# Substitutions in a nanobody designed against a Mycolicibacterium DUF4242 domain-containing protein

The target, a DUF4242 domain-containing protein from Mycolicibacterium: MGDGRSATNFLAEWYLADLAEATVDDITTRIRTATEVTTAEGAPIRLVATLAVPSDEVLYGVFDAASSDAVVAACLRAGFPQQRLSCDVLTRFASGAA

The starting nanobody, numbered sequentially along its chain: QVQLVETGGGLVQAGGSLRLSCATSGFISSSDVMGWYRQAPGKERELVASIFGDDIKMYADSVKGRFTISRDNAKNTISLEMNSLKPDDTAVYYCNIIPYSDLGGQNWGQGTQVTVSS

Backbone model:
Amino acid sequence: MGDGRSATNFLAEWYLADLAEATVDDITTRIRTATEVTTAEGAPIRLVATLAVPSDEVLYGVFDAASSDAVVAACLRAGFPQQRLSCDVLTRFASGAA
Amino acid sequence: QVQLVETGGGLVQAGGSLRLSCATSGFISSSDVMGWYRQAPGKERELVASIFGDDIKMYADSVKGRFTISRDNAKNTISLEMNSLKPDDTAVYYCNIIPYSDLGGQNWGQGTQVTVSS
Repeated sequence: MGDGRSATNFLAEWYLADLAEATVDDITTRIRTATEVTTAEGAPIRLVATLAVPSDEVLYGVFDAASSDAVVAACLRAGFPQQRLSCDVLTRFASGAA
Repeated sequence: QVQLVETGGGLVQAGGSLRLSCATSGFISSSDVMGWYRQAPGKERELVASIFGDDIKMYADSVKGRFTISRDNAKNTISLEMNSLKPDDTAVYYCNIIPYSDLGGQNWGQGTQVTVSS
């Protein structure tokens, strides 16, 4: 049970052309920073991972958050409002990281 | 504090084109996210297009292929070229800038009306 925290995972999607490795890193950092601010304001949220599929022009973000509202707020703060949000996400990590 | 002024709206027939511009009072950094949002009567403000860095662009699905966002560093402006306009594109269009150094410090202009008649 890791750190004893209870949380729900959410999957956000952004449709972005011309994704490159450095670009994905920059967007990820911006979103992560936004989640830290949102958490400090009282809405717990953590960015777990981003997954980029450049050939499909999509970036995915997996969030560990108390609510979908926290995810929406963090994405808006980052300047990347999600274009789709899946709220009933079952997550499994093969390497034990989360 | 960046001041934003949207121009270029108007009345246009379906199938027509418009070009919106957003003049900013301050320096535009490659670390800033700049974008166009729109709000139709009775609806929430929604993202239309955004640009990050030199050429990383995001478009709402409903406008992809018809709208193009661009920036002009020499003029400190961002633009939205809108082609093949549809009545559903009728809205007030707003630009904003979200600086990396001040996440959550969004500034909005007063907006510019776009009306597309059938």

Every structure and binding outcome described here is a computational prediction, with nothing measured.

## Met58 to Ile, Tyr100 to Asp, Leu103 to His

Predicted binding is reduced from the starting design, and the variant has no reliable pose. Originally, Met58 in CDR2 rests against the target's Trp14, Leu16, Phe80 and Gln83, while Tyr100 and Leu103 in CDR3 cover the target helix around Arg30 and Thr33. Branched Ile and two more polar side chains may suit these surfaces less well.

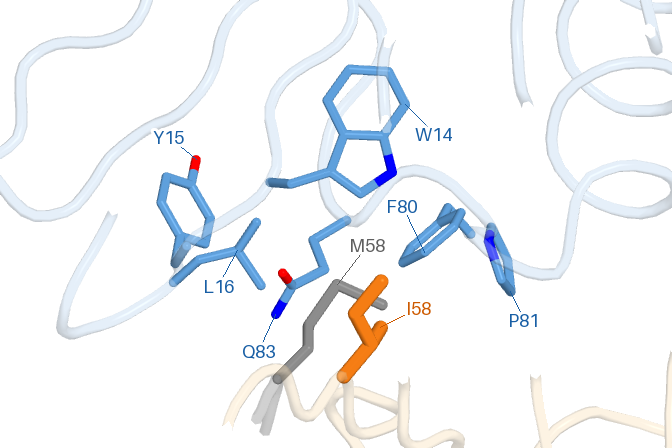
Met58 to Ile beside target Trp14, Leu16, Phe80 and Gln83, with the old side chain gray, the new one orange and target residues blue. The close-ups each come from a single predicted structure, whose polar contacts are dashed; the text goes by what most predictions agree on, which may be fewer bonds.

## Phe52 to Ile, Tyr100 to Lys, Gln106 to Met

These substitutions are expected to hurt, and the binder's placement becomes uncertain. Phe52 in CDR2 normally lies against target Asp26, Ile27 and Phe80, which Ile may cover less fully. The other changes remove side chains that hydrogen-bond to target Thr33 and the Leu76 backbone.

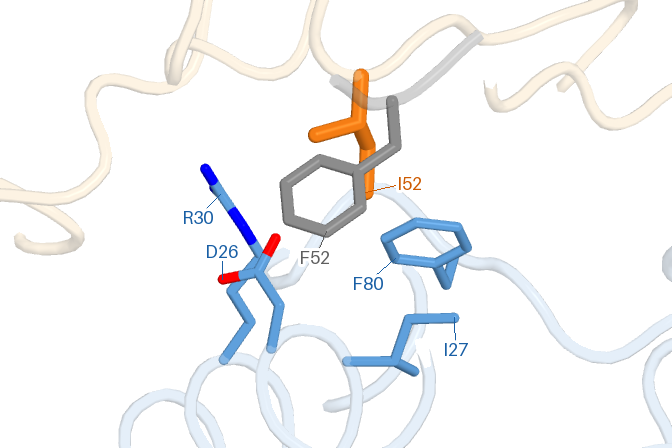
Phe52 to Ile near target Asp26, Ile27, Arg30 and Phe80.

## Val33 to Gln, Ile98 to Tyr, Tyr100 to Gly

This combination is predicted to be very harmful, leaving no dependable pose. Val33 in CDR1 nestles against target Arg30, Gly79 and Phe80, and Ile98 in CDR3 also touches Gly79. Larger residues plausibly crowd this spot, while Gly gives up the Tyr100 ring.

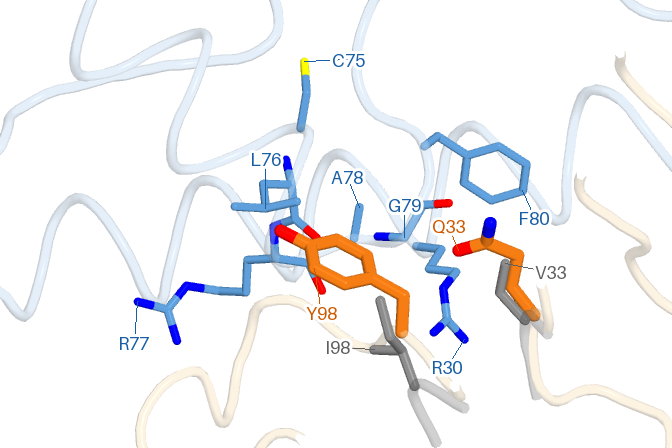
Ile98 to Tyr and Val33 to Gln, overlaid on the earlier pose, near target Arg30, Gly79 and Phe80.

## Ser31 to Thr, Val33 to Lys, Tyr100 to Ser

Predicted binding is sharply reduced, with no convincing complex. Ser31 in CDR1 contacts target Arg30 through a backbone hydrogen bond, which Thr could keep. Lys33 is the likelier problem, bringing length and positive charge beside that arginine.

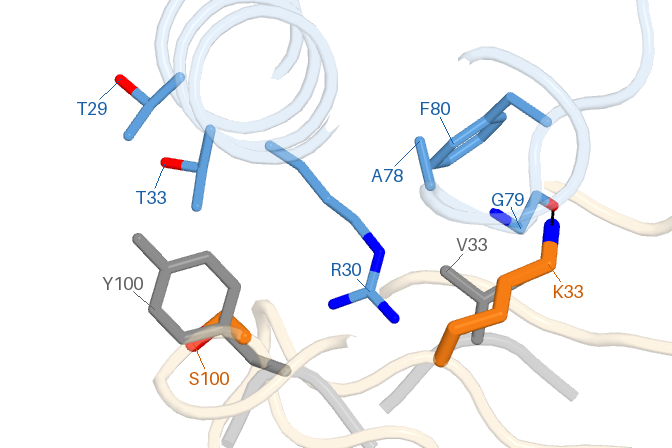
Val33 to Lys and Tyr100 to Ser near target Arg30, Thr33 and Phe80.

## Tyr59 to Phe, Leu103 to Asn, Gly104 to Ser

The variant is predicted to be neutral and is not kept. Phe59 in CDR2 retains the backbone hydrogen bond to target Gln83, which needs no hydroxyl. Asn103 only grazes the target, Ser104 makes no lasting contact, and the binder's Phe52 and Ile98 each lose an interaction. Leu103's packing therefore seems dispensable.

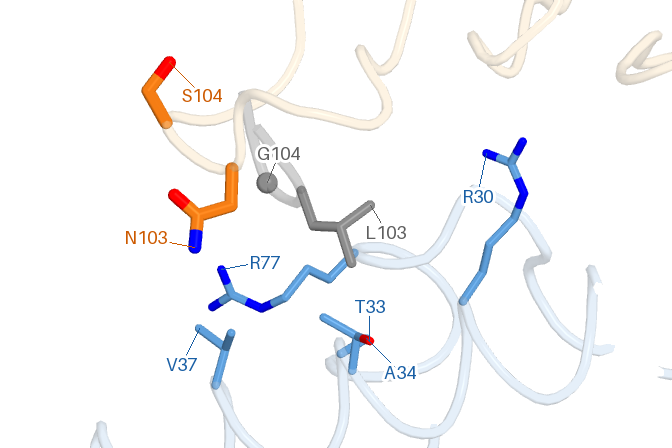
Leu103 to Asn and Gly104 to Ser near target Arg30, Thr33, Val37 and Arg77.

## Pro99 to Arg, Tyr100 to Lys, Gly104 to Arg

Predicted binding is essentially unchanged, so the starting design remains the running best. All three new CDR3 side chains merely brush the target. Tyr100's packing on target Arg30 and hydrogen bond to Thr33 disappear at little apparent cost, suggesting that other substitutions contributed to the earlier losses.

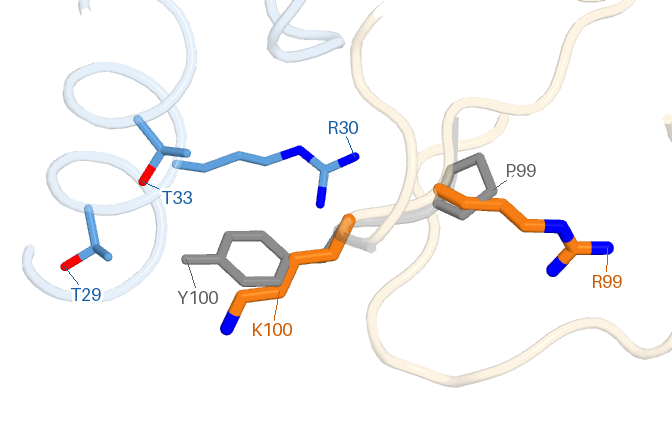
Tyr100 to Lys and Pro99 to Arg near target Thr29, Arg30 and Thr33.

## Val33 to His, Tyr59 to Leu, Leu103 to Ser

Together these are expected to hurt badly, and no clear pose emerges. Tyr59 binds through its backbone and Leu103 has already tolerated a polar replacement. Suspicion falls on His33, whose ring may not fit against target Arg30 and Phe80.

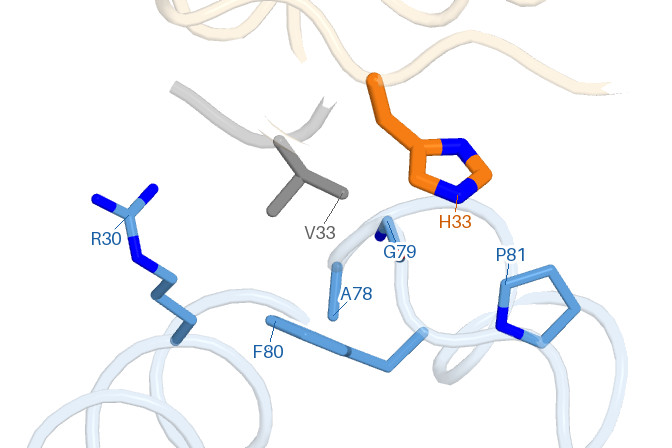
Val33 to His near target Arg30, Gly79 and Phe80.

## Ile56 to Met, Met58 to Thr, Leu103 to Tyr

This variant is predicted to diminish binding greatly and cannot be placed reliably. Ile56 in CDR2 normally touches target Asp18 and Thr23. Flexible Met may sit less snugly there, short Thr58 probably leaves target Leu16 and Phe80 poorly covered, and Tyr103 adds bulk.

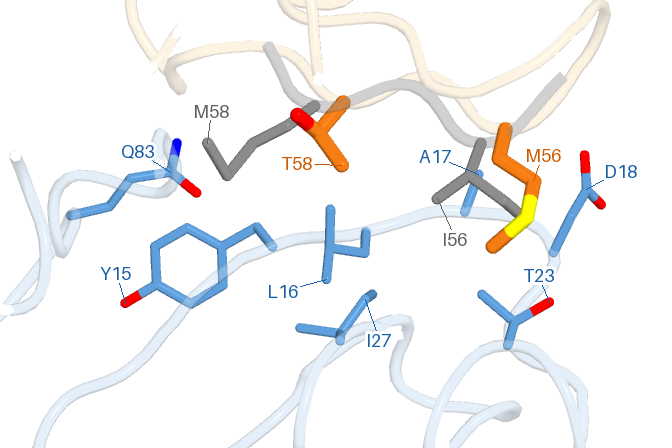
Met58 to Thr and Ile56 to Met, overlaid on the earlier pose, near target Leu16, Asp18, Thr23 and Gln83.

## Ile56 to Tyr, Pro99 to Arg, Tyr100 to Pro

The trio is predicted to be deleterious, with an unresolved pose. Arg99 was tolerated earlier, so the likelier causes are an oversized Tyr56 beside target Thr23 or a Pro100 that constrains CDR3.

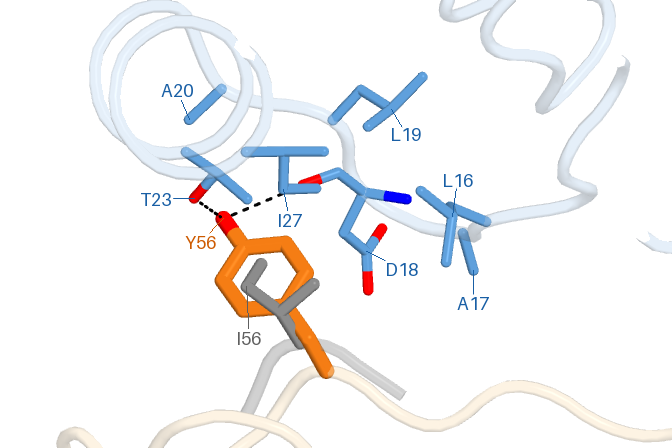
Ile56 to Tyr near target Asp18, Leu19, Thr23 and Ile27.

## Asp32 to Glu, Phe52 to Ala, Gly104 to Met

Predicted binding is greatly reduced, and the variant finds no trustworthy pose. Asp32 in CDR1 and Gly104 hardly meet the target. Ala52 probably matters more, because a methyl group cannot fill the space against target Ile27 and Phe80.

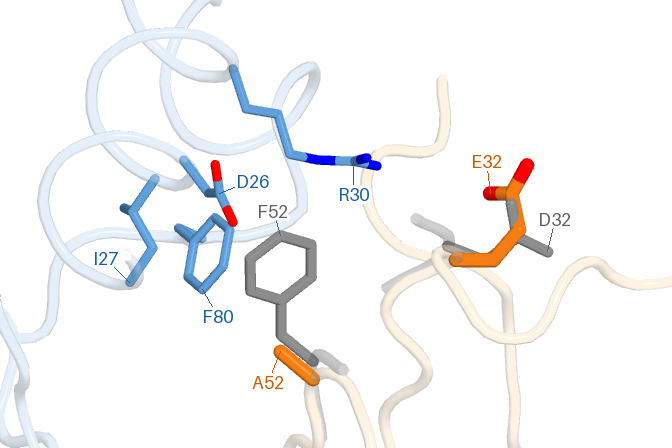
Phe52 to Ala and Asp32 to Glu, overlaid on the earlier pose, near target Ile27, Arg30 and Phe80.

## Phe52 to Ala, Lys57 to Arg, Ile98 to Pro

These changes are predicted to be strongly deleterious, with no settled pose. Arg57 conservatively replaces a lightly engaged CDR2 residue. Ala52 again removes hydrophobic bulk, and Pro98 may distort the backbone that hydrogen-bonds to target Arg30.

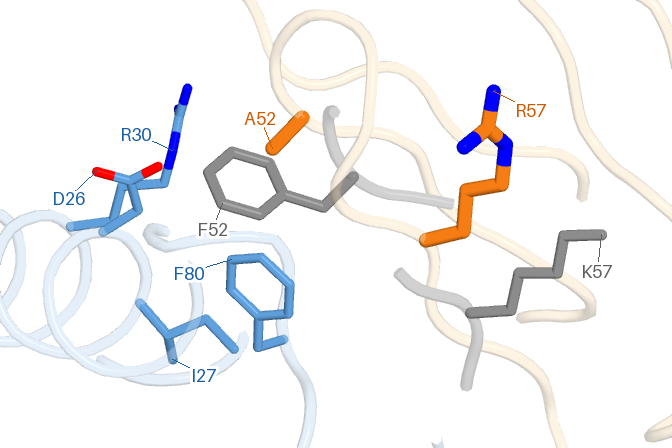
Phe52 to Ala and Lys57 to Arg near target Asp26, Ile27 and Phe80.

## Met58 to Phe, Tyr100 to Leu, Ser101 to Tyr

This set is predicted to boost binding and becomes the running best. Phe58 keeps contact with target Trp14, Leu16 and Phe80 and trades Gln83 for Pro81, a largely nonpolar patch suited to a ring. Leu100 packs against target Arg30, Thr33, Ala34 and Arg77, adding a backbone hydrogen bond to Arg77. Tyr101 reaches target Thr33 and Val37, where Ser had no stable contact.

Elsewhere, the binder's Ser50 gains a hydrogen bond to the target's Gly79 backbone, while its Ser31, Tyr37 and Leu103 each lose a contact. Broader hydrophobic coverage may explain the gain, though no substitution is isolated.

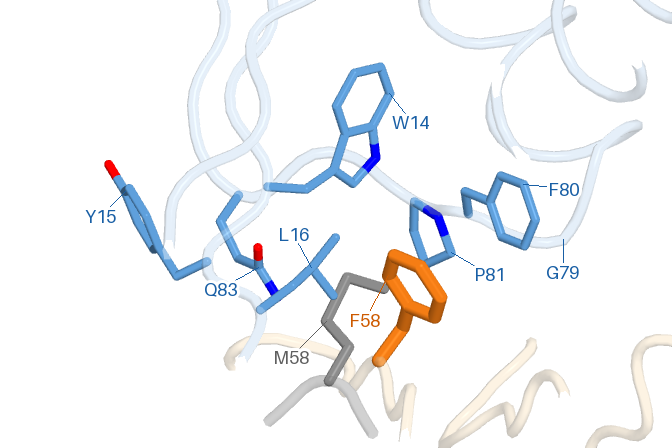
Met58 to Phe near target Trp14, Leu16, Phe80 and Pro81.

## Val33 to Phe, Tyr59 to Phe, Pro99 to Tyr

Against the new running best, these are expected to hurt severely, leaving the pose uncertain. Tyr59 and Pro99 only skim the target. Phe33 is nonpolar like Val, so size may be the obstacle beside target Arg30 and Phe80.

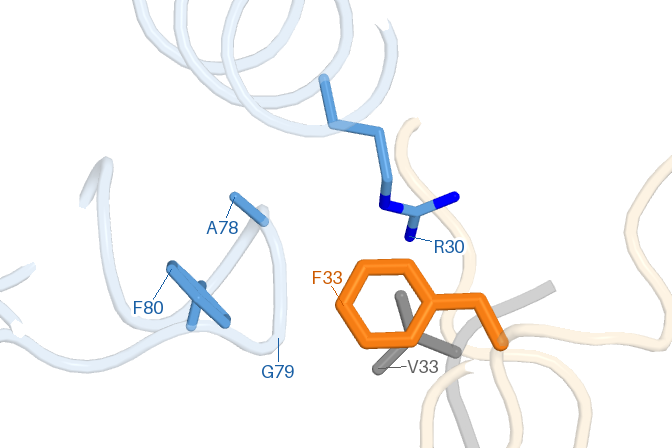
Val33 to Phe near target Arg30, Gly79 and Phe80.

## Ser50 to Lys, Phe52 to Ser, Phe58 to Val

The variant is predicted to be very harmful and lacks a credible pose. It removes both rings touching target Phe80 and replaces the hydroxyl bonded to target Gly79 with a long, charged chain. Any of these could disrupt CDR2's fit.

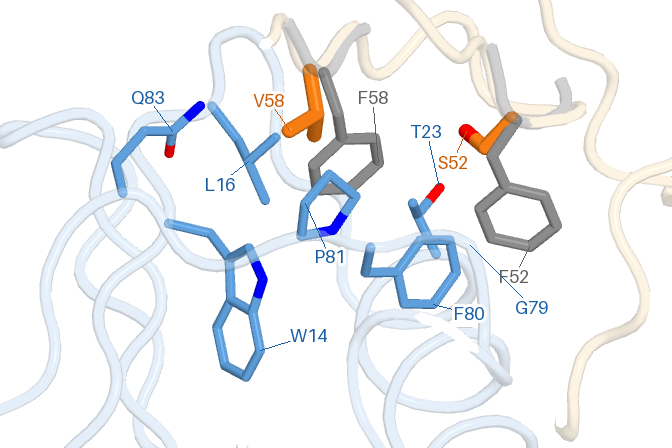
Phe58 to Val and Phe52 to Ser, overlaid on the earlier pose, near target Trp14, Leu16, Phe80 and Pro81.

## Asp54 to Gly, Asp55 to Gly, Gln106 to Glu

Predicted binding is improved, and all three substitutions join the running best. None of the replaced residues held a steady contact, and the new ones make faint contact at most. Nearby, however, the binder's Lys57 gains a backbone-to-backbone hydrogen bond with target Ala17 and a salt bridge with Asp18.

Removing two negative charges and loosening CDR2 may let the loop approach that aspartate. The binder's Phe58 also exchanges target Trp14 for Gln83, and its Leu103 leaves target Arg77.

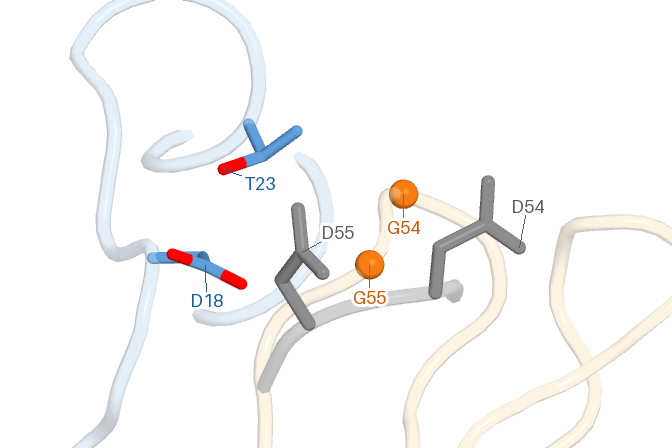
Asp55 to Gly and Asp54 to Gly near target Asp18 and Thr23.

## Val33 to Thr, Phe52 to Leu, Ile56 to Pro

These substitutions are expected to help and are carried forward. Thr33 matches Val in size, keeps packing on target Arg30 and adds a hydrogen bond to it, though its Phe80 contact lapses. Leu52 lets go of target Asp26 and Arg30 but retains nonpolar Ile27 and Phe80. Pro56 keeps target Leu19, Thr23 and Ile27, loses Leu16, and may stiffen the loop. Their separate contributions are unknown.

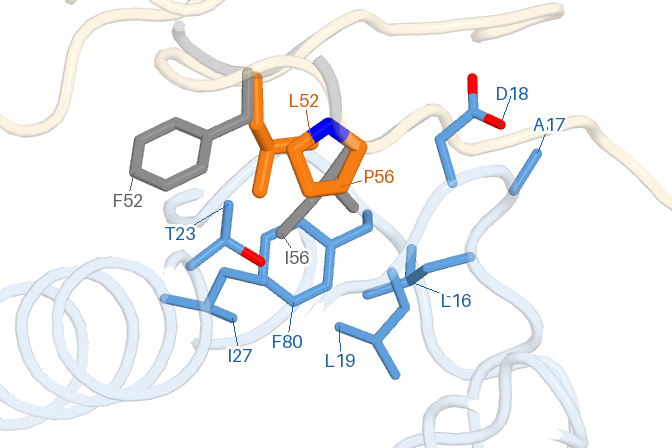
Ile56 to Pro and Phe52 to Leu near target Leu19, Thr23, Ile27 and Phe80.

## What the target wants from a binder

That last variant is the overall best, with a confidently modelled interface and much better predicted binding than the start.

Its sequence: QVQLVETGGGLVQAGGSLRLSCATSGFISSSDTMGWYRQAPGKERELVASILGGGPKFYADSVKGRFTISRDNAKNTISLEMNSLKPDDTAVYYCNIIPLYDLGGENWGQGTQVTVSS

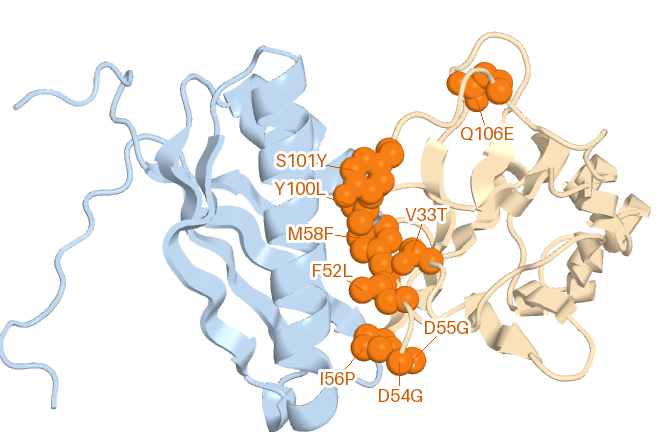
The whole final complex, with the target pale blue, the binder pale orange and side chains that differ from the start as orange spheres.

The predictions favor hydrophobic CDR2 residues around the target's Leu16, Ile27, Phe80 and Pro81: Leu or Phe at binder position 52, Phe at 58 and compact Pro at 56. Framework Leu47 adds to this cover. In CDR3, they favor Ile98 against target Gly79, with Leu100 and Tyr101 along the helix from Arg30 to Val37.

Polar contacts complete the modelled interface. The binder's small Thr33 and Ser50 hydrogen-bond to target Arg30 and Gly79, respectively, while its Asp61 and Tyr59 backbone engage target Gln83. Its Lys57 pairs with target Asp18, helped perhaps by glycines replacing aspartates at 54 and 55.

The predictions argue against anything larger than Val or Thr at binder position 33, small residues at 52, beta-branched ones at 58, long or bulky ones at 50 and 56, and Tyr or Pro at 98. Because every variant combines substitutions, each of these preferences remains an inference.